The starting design is a 121-residue nanobody that sits on a patch of loops and helices of a putative NAD(P)H nitroreductase from Zymomonas mobilis, touching it with all three CDRs.

Target sequence: MLNDYSTAKKLLATRRSGKASQLEAPGPSETDLLWILEIAMRVPDHGKLAPWRFFIVGKKERSALNALFEAALKAEKPNADKKNYEKMNKLAHSAPCLVVVLAKVDKKSSVPIFEQHLSAGAACMNLLLAAHSLGFVGNWLTGWAAFSPTVIKSFGGEEGDLIAGFIFLGTEEKDIEERKRPDVKDIVHKWKSKNKE

Starting design: QVQLVESGGGLVQAGGSLRLSCAASGFTLSKFAGYWYRQAPGKEREWVAAISSSGRKTRYADSVKGRFTISRDNAKNTVYLQMNSLKPEDTAVYYCNVERVLKGGEDEDYWGQGTQVTVSA

In silico complex, binder last:
Amino acid sequence: MLNDYSTAKKLLATRRSGKASQLEAPGPSETDLLWILEIAMRVPDHGKLAPWRFFIVGKKERSALNALFEAALKAEKPNADKKNYEKMNKLAHSAPCLVVVLAKVDKKSSVPIFEQHLSAGAACMNLLLAAHSLGFVGNWLTGWAAFSPTVIKSFGGEEGDLIAGFIFLGTEEKDIEERKRPDVKDIVHKWKSKNKE
Amino acid sequence: QVQLVESGGGLVQAGGSLRLSCAASGFTLSKFAGYWYRQAPGKEREWVAAISSSGRKTRYADSVKGRFTISRDNAKNTVYLQMNSLKPEDTAVYYCNVERVLKGGEDEDYWGQGTQVTVSA
Repeated sequence: MLNDYSTAKKLLATRRSGKASQLEAPGPSETDLLWILEIAMRVPDHGKLAPWRFFIVGKKERSALNALFEAALKAEKPNADKKNYEKMNKLAHSAPCLVVVLAKVDKKSSVPIFEQHLSAGAACMNLLLAAHSLGFVGNWLTGWAAFSPTVIKSFGGEEGDLIAGFIFLGTEEKDIEERKRPDVKDIVHKWKSKNKE
Repeated sequence: QVQLVESGGGLVQAGGSLRLSCAASGFTLSKFAGYWYRQAPGKEREWVAAISSSGRKTRYADSVKGRFTISRDNAKNTVYLQMNSLKPEDTAVYYCNVERVLKGGEDEDYWGQGTQVTVSA
């Protein structure tokens, strides 16, 4: 059984993302969403820099988000075609809930920017786990828009900042199919020191 | 003409029960998620319960878990809220809301006018 949130162990073993375009109402209530975001911050954070910002894109703002994506395409991708614009429109209007996660780096800190980005990625994953623990289904997307300087600037980003994810949340009415997972023997290795060989 | 009409409100003593109904006319509820909200005098409207379009997924605010049950009958184009073990704190105007996400456009949602629930000590 996928997305079994009855215990932490079952959730971690069975969690499966939905597709943003197939997530339907209901989304999380305002109270549930704030709880989800509070839990999302509960991640490793070297130097306590909090290098992440969460932006809730309300349903009334989705047309403005699409206009932002179109402006970014016009400015940054002169060869964009009708399919590129349609893809961005679908992204902007998917799901009853959208959270944009900005990786807001502190370039003055001695903590490497790489570790700050890892912390933002951890926050994205923990956001999904919190949402799934309440019975919602999520989908974490990036794509071209997450790397657009125009889009990043609109979410308060500066040079060096990135959008870590567009996190879509909602209800999945259809049963979700399991994804084939890599073989453990190809991924898990015992490390050996050269001193024995 | 599109309408949502709530009914079933009234005055009840603490510990009692009421069943609210929300009937849709002019459109089909089967594609919409259903919601109940409530608003006490001088307070902001708060979410109470939600149900998915198929009825398979339900959710509740912590303050009502175990006492309230949201349900739907798509054949009757109606969403329900069964309220048991009522408390004076449950006194409010209760609003029905339905919503669906539309791809490539703004979400479609509708609200009822509300029904008064008064719980006496």

All structures here are predicted, and every effect on binding is computed from them rather than measured. Numbering runs sequentially along each chain, not by an antibody scheme.

Binder A33, Y35 and A50 gather around target P26, with framework W47 against target S29. In CDR2, S52, S53, S54 and R56 hydrogen-bond to target E173, while R59 reaches target D32, L134 and F136. In CDR3, V101 rests on target A95 and P96, and E99 and D109 form salt bridges with target K59.

The first design carries D107E, lengthening a CDR3 aspartate that lies against target K59. The mutation appears to impair predicted binding. The glutamate still lies against K59, so the contacts do not explain the loss. D107 stays.

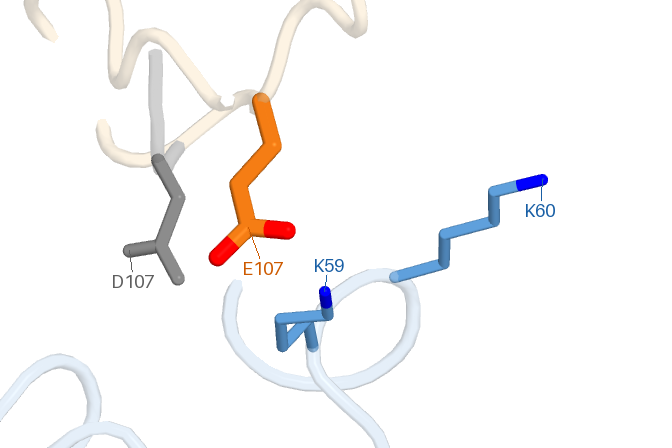
D107E beside target K59 and K60, with the old side chain in gray, the new one in orange and target residues in blue. Each close-up shows one of several predicted models, with close polar atoms joined by dashes; the text counts only contacts that most of the models share.

Consider Y35E, in CDR1, where the tyrosine packs against target P26. Relative to the starting design, predicted affinity is sharply lowered. The binder no longer has a reliable pose. Aromatic rings pack well on proline, and a charged glutamate is probably a poor substitute. Y35 stays.

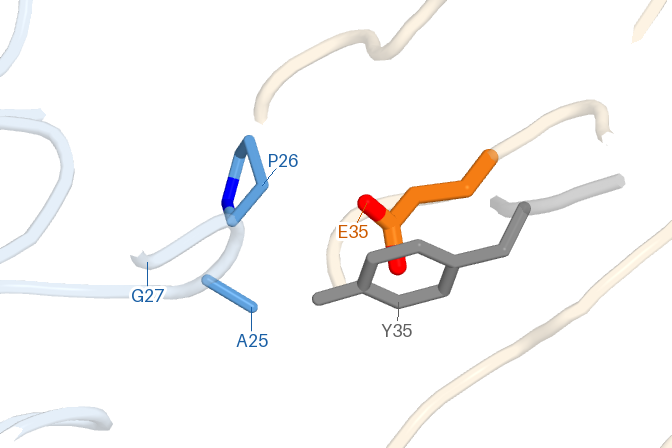
Y35E with target A25, P26 and G27.

The next design pairs A33V with L102T. Binder A33 touches target A25 and P26, while L102 in CDR3 only grazes target H93. In the prediction, this binder falls far short of the starting design and cannot be placed with confidence. A branched valine may crowd the target loop, though the two mutations are not separated. Neither is kept.

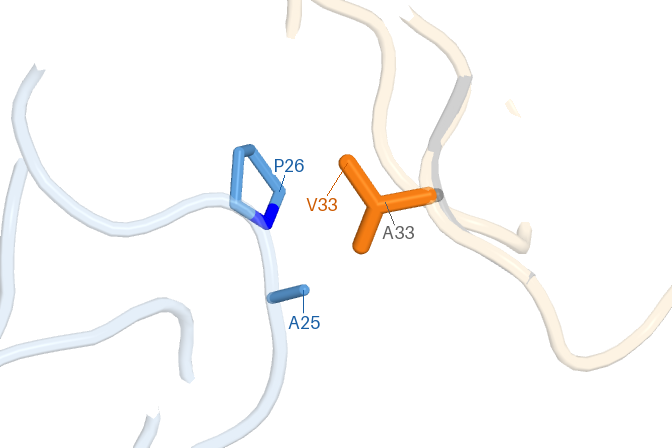
A33V laid onto the earlier design's pose, with target A25 and P26.

S52N replaces a CDR2 serine that hydrogen-bonds to target E173. When it is modeled, the complex is about as stable as before. The asparagine leans on target T171 instead, and binder S54 loses a hydrogen bond to E173. Binder R59 trades its salt bridge with target D32 for a bond to the backbone of target G135. Gains and losses plausibly cancel, and S52 stays.

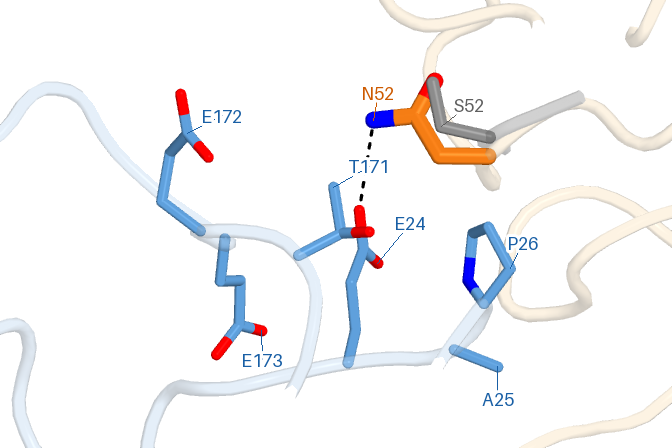
S52N among target E24 to P26 and T171 to E173.

I51L comes together with V101I. Binder I51 has only a glancing contact with target P26, and V101 sits on target A95 and P96. The short version: binding is predicted to be much worse. No dependable pose emerges. Both mutations are conservative, which suggests a fit sensitive to shape, but either could be responsible. Both are dropped.

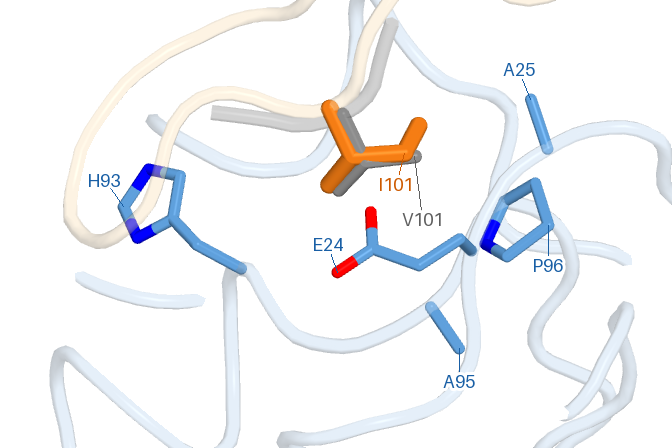
V101I with target E24, A25, H93, A95 and P96.

A33I puts a larger, branched side chain where the binder's alanine meets target A25 and P26. It appears to impair predicted binding severely, and the binder's placement becomes uncertain. This mutation is alone, so the loss belongs to position 33, which probably has room for little more than a methyl group. A33 stays.

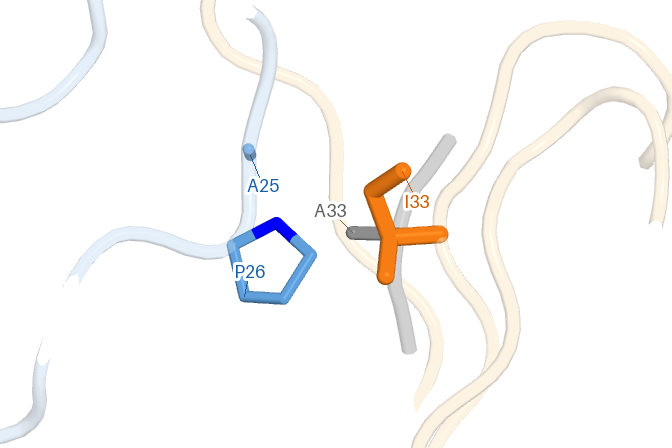
A33I with target A25 and P26.

Consider Y35R with V101W, changing the binder's tyrosine on target P26 and its valine on target A95 and P96. Computed affinity drops far below that of the starting design, with no trustworthy pose to inspect. Losing the ring against P26, forcing a bulky indole into the valine's place, or both could account for it. Neither is kept.

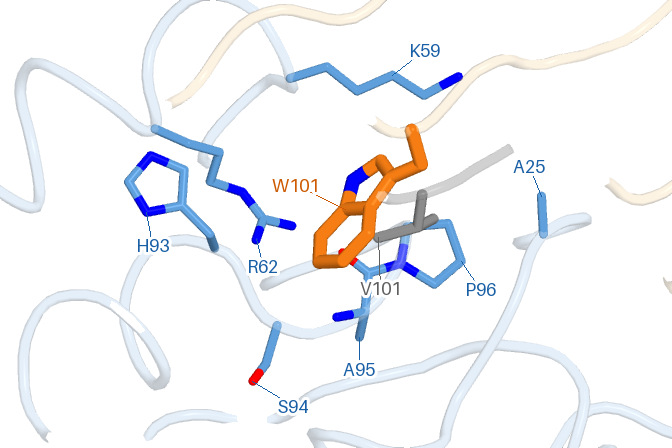
V101W with target A25, K59, R62 and H93 to P96.

Another design combines S52K, at a serine bonded to target E173, with V101I, at the valine on target A95 and P96. It is predicted to underperform the starting design by a wide margin. Lysine could in principle pair with E173, but there is no settled pose to show that. V101I now appears in two failed pairs, which makes it suspect without isolating it. Both mutations are dropped.

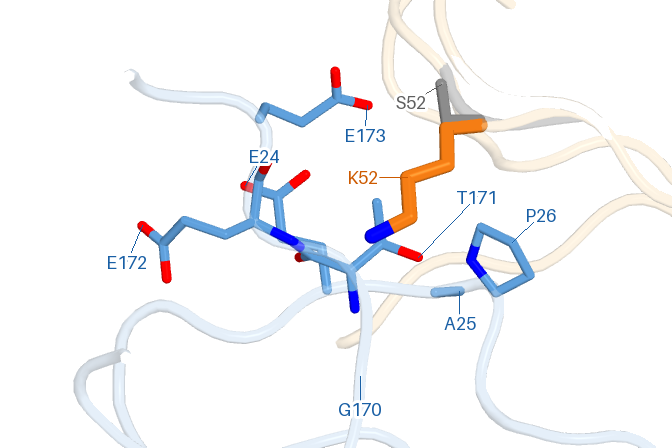
S52K laid onto the earlier design's pose, with target E24 to P26 and G170 to E173.

S53W is paired with E106T. Binder S53 bonds to target E173 through both backbone and side chain, and E106 in CDR3 just brushes target S63. When the pair is modeled, the stability of the complex is essentially unchanged. W53 lies against E173 and hydrogen-bonds to target E24, while T106 makes no lasting contact. The tryptophan's contacts may make up for the serine's. Neither mutation is carried forward.

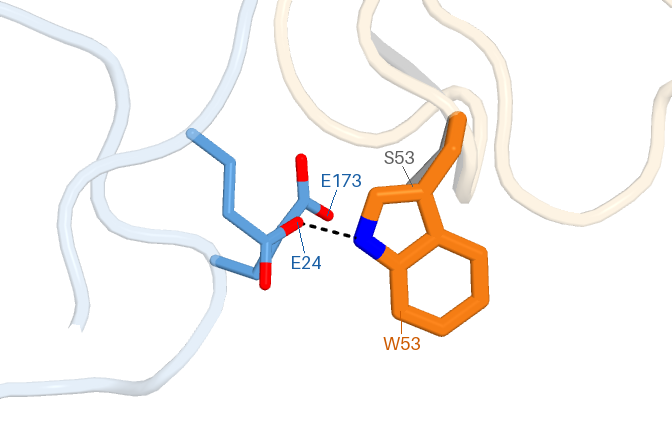
S53W with target E24 and E173.

R56Q removes the charge from a CDR2 residue that hydrogen-bonds to the backbone of target E173. In short, expect little change in binding. Q56 has no stable contact, and binder R59 gives up its bonds to target D32 and L134 for one to the G135 backbone. The bond from R56 seems dispensable, but with nothing gained the starting design remains the best so far.

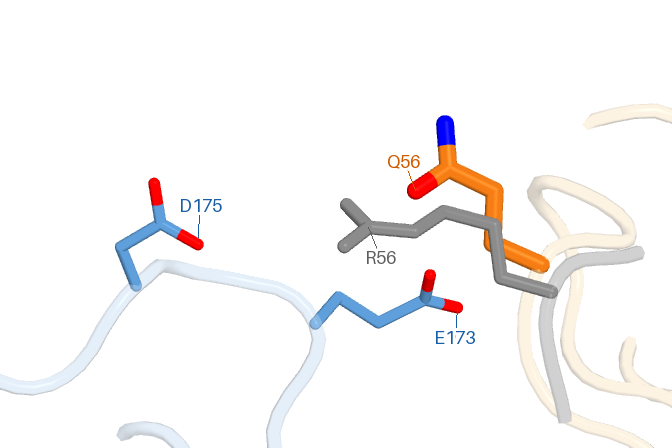
R56Q with target E173 and D175.

D109E lengthens a CDR3 aspartate that forms a salt bridge with target K59. It appears to improve predicted binding. E109 keeps the salt bridge, while binder D107 comes away from K59. The extra methylene may let the charges meet with less strain, though the contacts alone do not establish why. This becomes the best design so far.

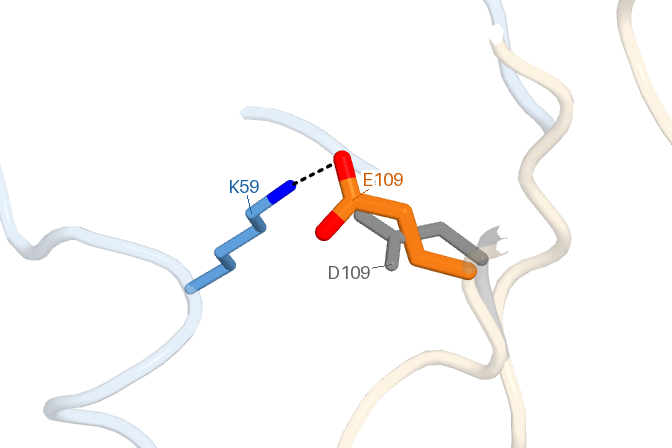
D109E with target K59.

Consider adding G105K and E106P. In the best design so far, both CDR3 residues skim target H93, and E106 also lightly touches target K60 and S63. Predicted affinity is raised. The backbone of K105 hydrogen-bonds to H93, and P106 packs against the same histidine. Binder R56 loses a salt bridge with target D175, and binder K103 its bond to the backbone of target S21. Replacing glycine and adding proline may stiffen the loop in a shape that suits H93, but neither can be credited alone. Both are carried forward with D109E.

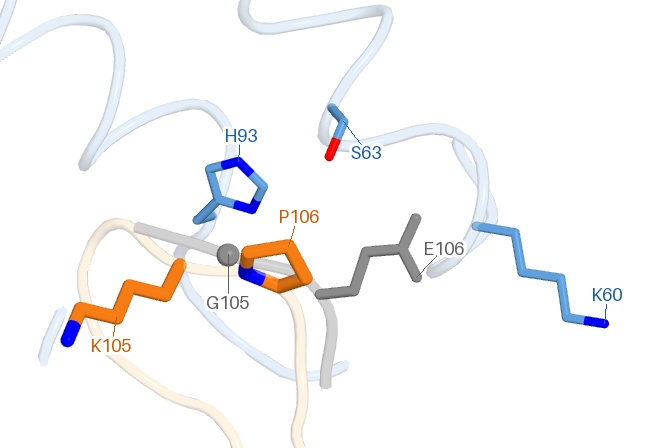
G105K and E106P with target K60, S63 and H93.

R59W changes the CDR2 arginine that pairs with target D32, bonds to the backbone of target L134 and touches target F136. The modeled binder outperforms the best design so far. W59 gives up the salt bridge but keeps the L134 bond and packs against target P26, F136 and T171. Binder R56 and K57 gain bonds to the backbones of target E172 and G135, respectively. The indole probably suits this spot because it covers nonpolar surface while still donating a hydrogen bond. R59W is kept.

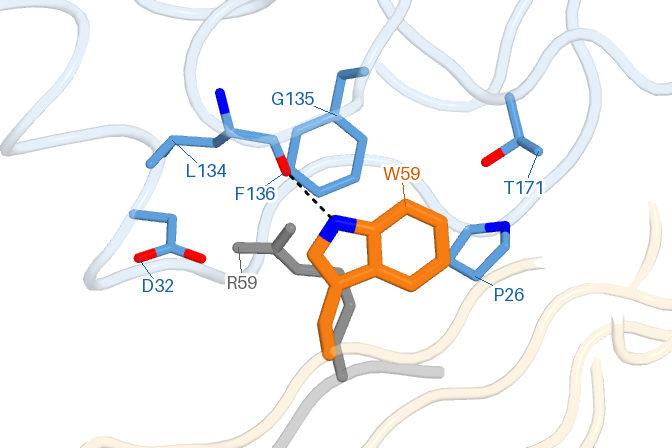
R59W with target P26, D32, L134 to F136 and T171.

A33L, made on this updated design, places leucine at the alanine facing target A25 and P26. When it is modeled, the complex is strongly destabilized, and no convincing pose remains. Leucine branches farther from the backbone than valine or isoleucine, so size is the likelier problem than branch position. A33 stays.

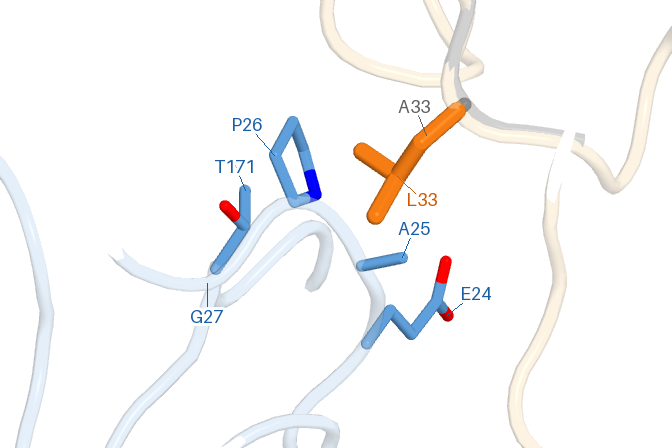
A33L laid onto the earlier design's pose, with target E24 to G27 and T171.

W59R comes with P106Y, restoring arginine where the binder's tryptophan covers target P26, F136 and T171, and replacing the proline on target H93. The short version: much weaker binding is expected. R59 recovers its salt bridge with target D32 but lacks the packing on P26 and T171, and Y106 only grazes target K59 and H93. Binder R56 loses its bond to target E172, while binder K57 gains contact with T171 and E109 regains a salt bridge with K59. Lost packing and a looser CDR3 may outweigh the added charge pairs, although each mutation's share is unknown. Neither is kept.

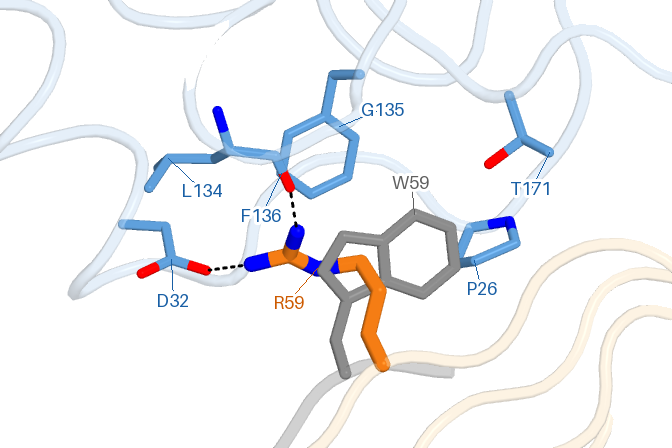
W59R with target P26, D32, L134 to F136 and T171.

The best design overall carries R59W, G105K, E106P and D109E. It is predicted to bind far better than the starting design, and its interface is modeled with confidence.

Final design: QVQLVESGGGLVQAGGSLRLSCAASGFTLSKFAGYWYRQAPGKEREWVAAISSSGRKTWYADSVKGRFTISRDNAKNTVYLQMNSLKPEDTAVYYCNVERVLKGKPDEEYWGQGTQVTVSA

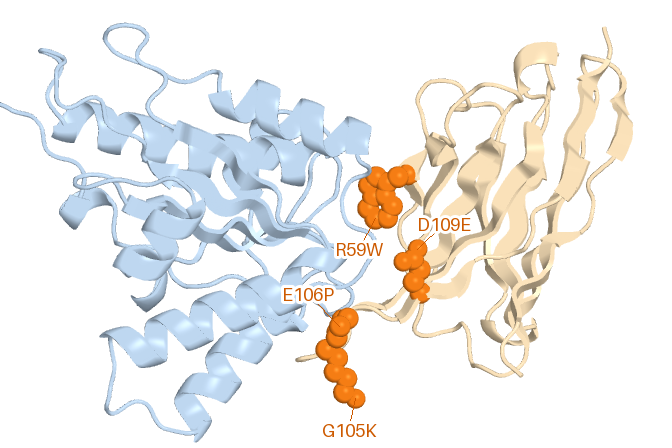
The whole final complex, with the target in pale blue, the binder in pale orange and side chains that differ from the start as orange spheres.

The predictions favor a close fit around target A25 and P26, with a small alanine at binder position 33, an aromatic tyrosine at 35, and a tryptophan at 59 that also reaches target L134, F136 and T171. Hydrogen-bond donors in CDR2 hold target E173, with some latitude: designs carrying N52, W53 or Q56 neither gain nor lose.

In CDR3, they favor valine at 101 against target A95 and P96, and K105 together with P106 at target H93. Binder E99 supplies the salt bridge to target K59. Glutamate is preferred at 109, although its own bridge is absent from the final model, and aspartate is preferred at 107. The clearest things to avoid are bulk at 33 and a charged residue in place of the ring at 35. Enlarging V101, or giving up W59 and P106 together, also looks costly, though that evidence comes only from paired mutations.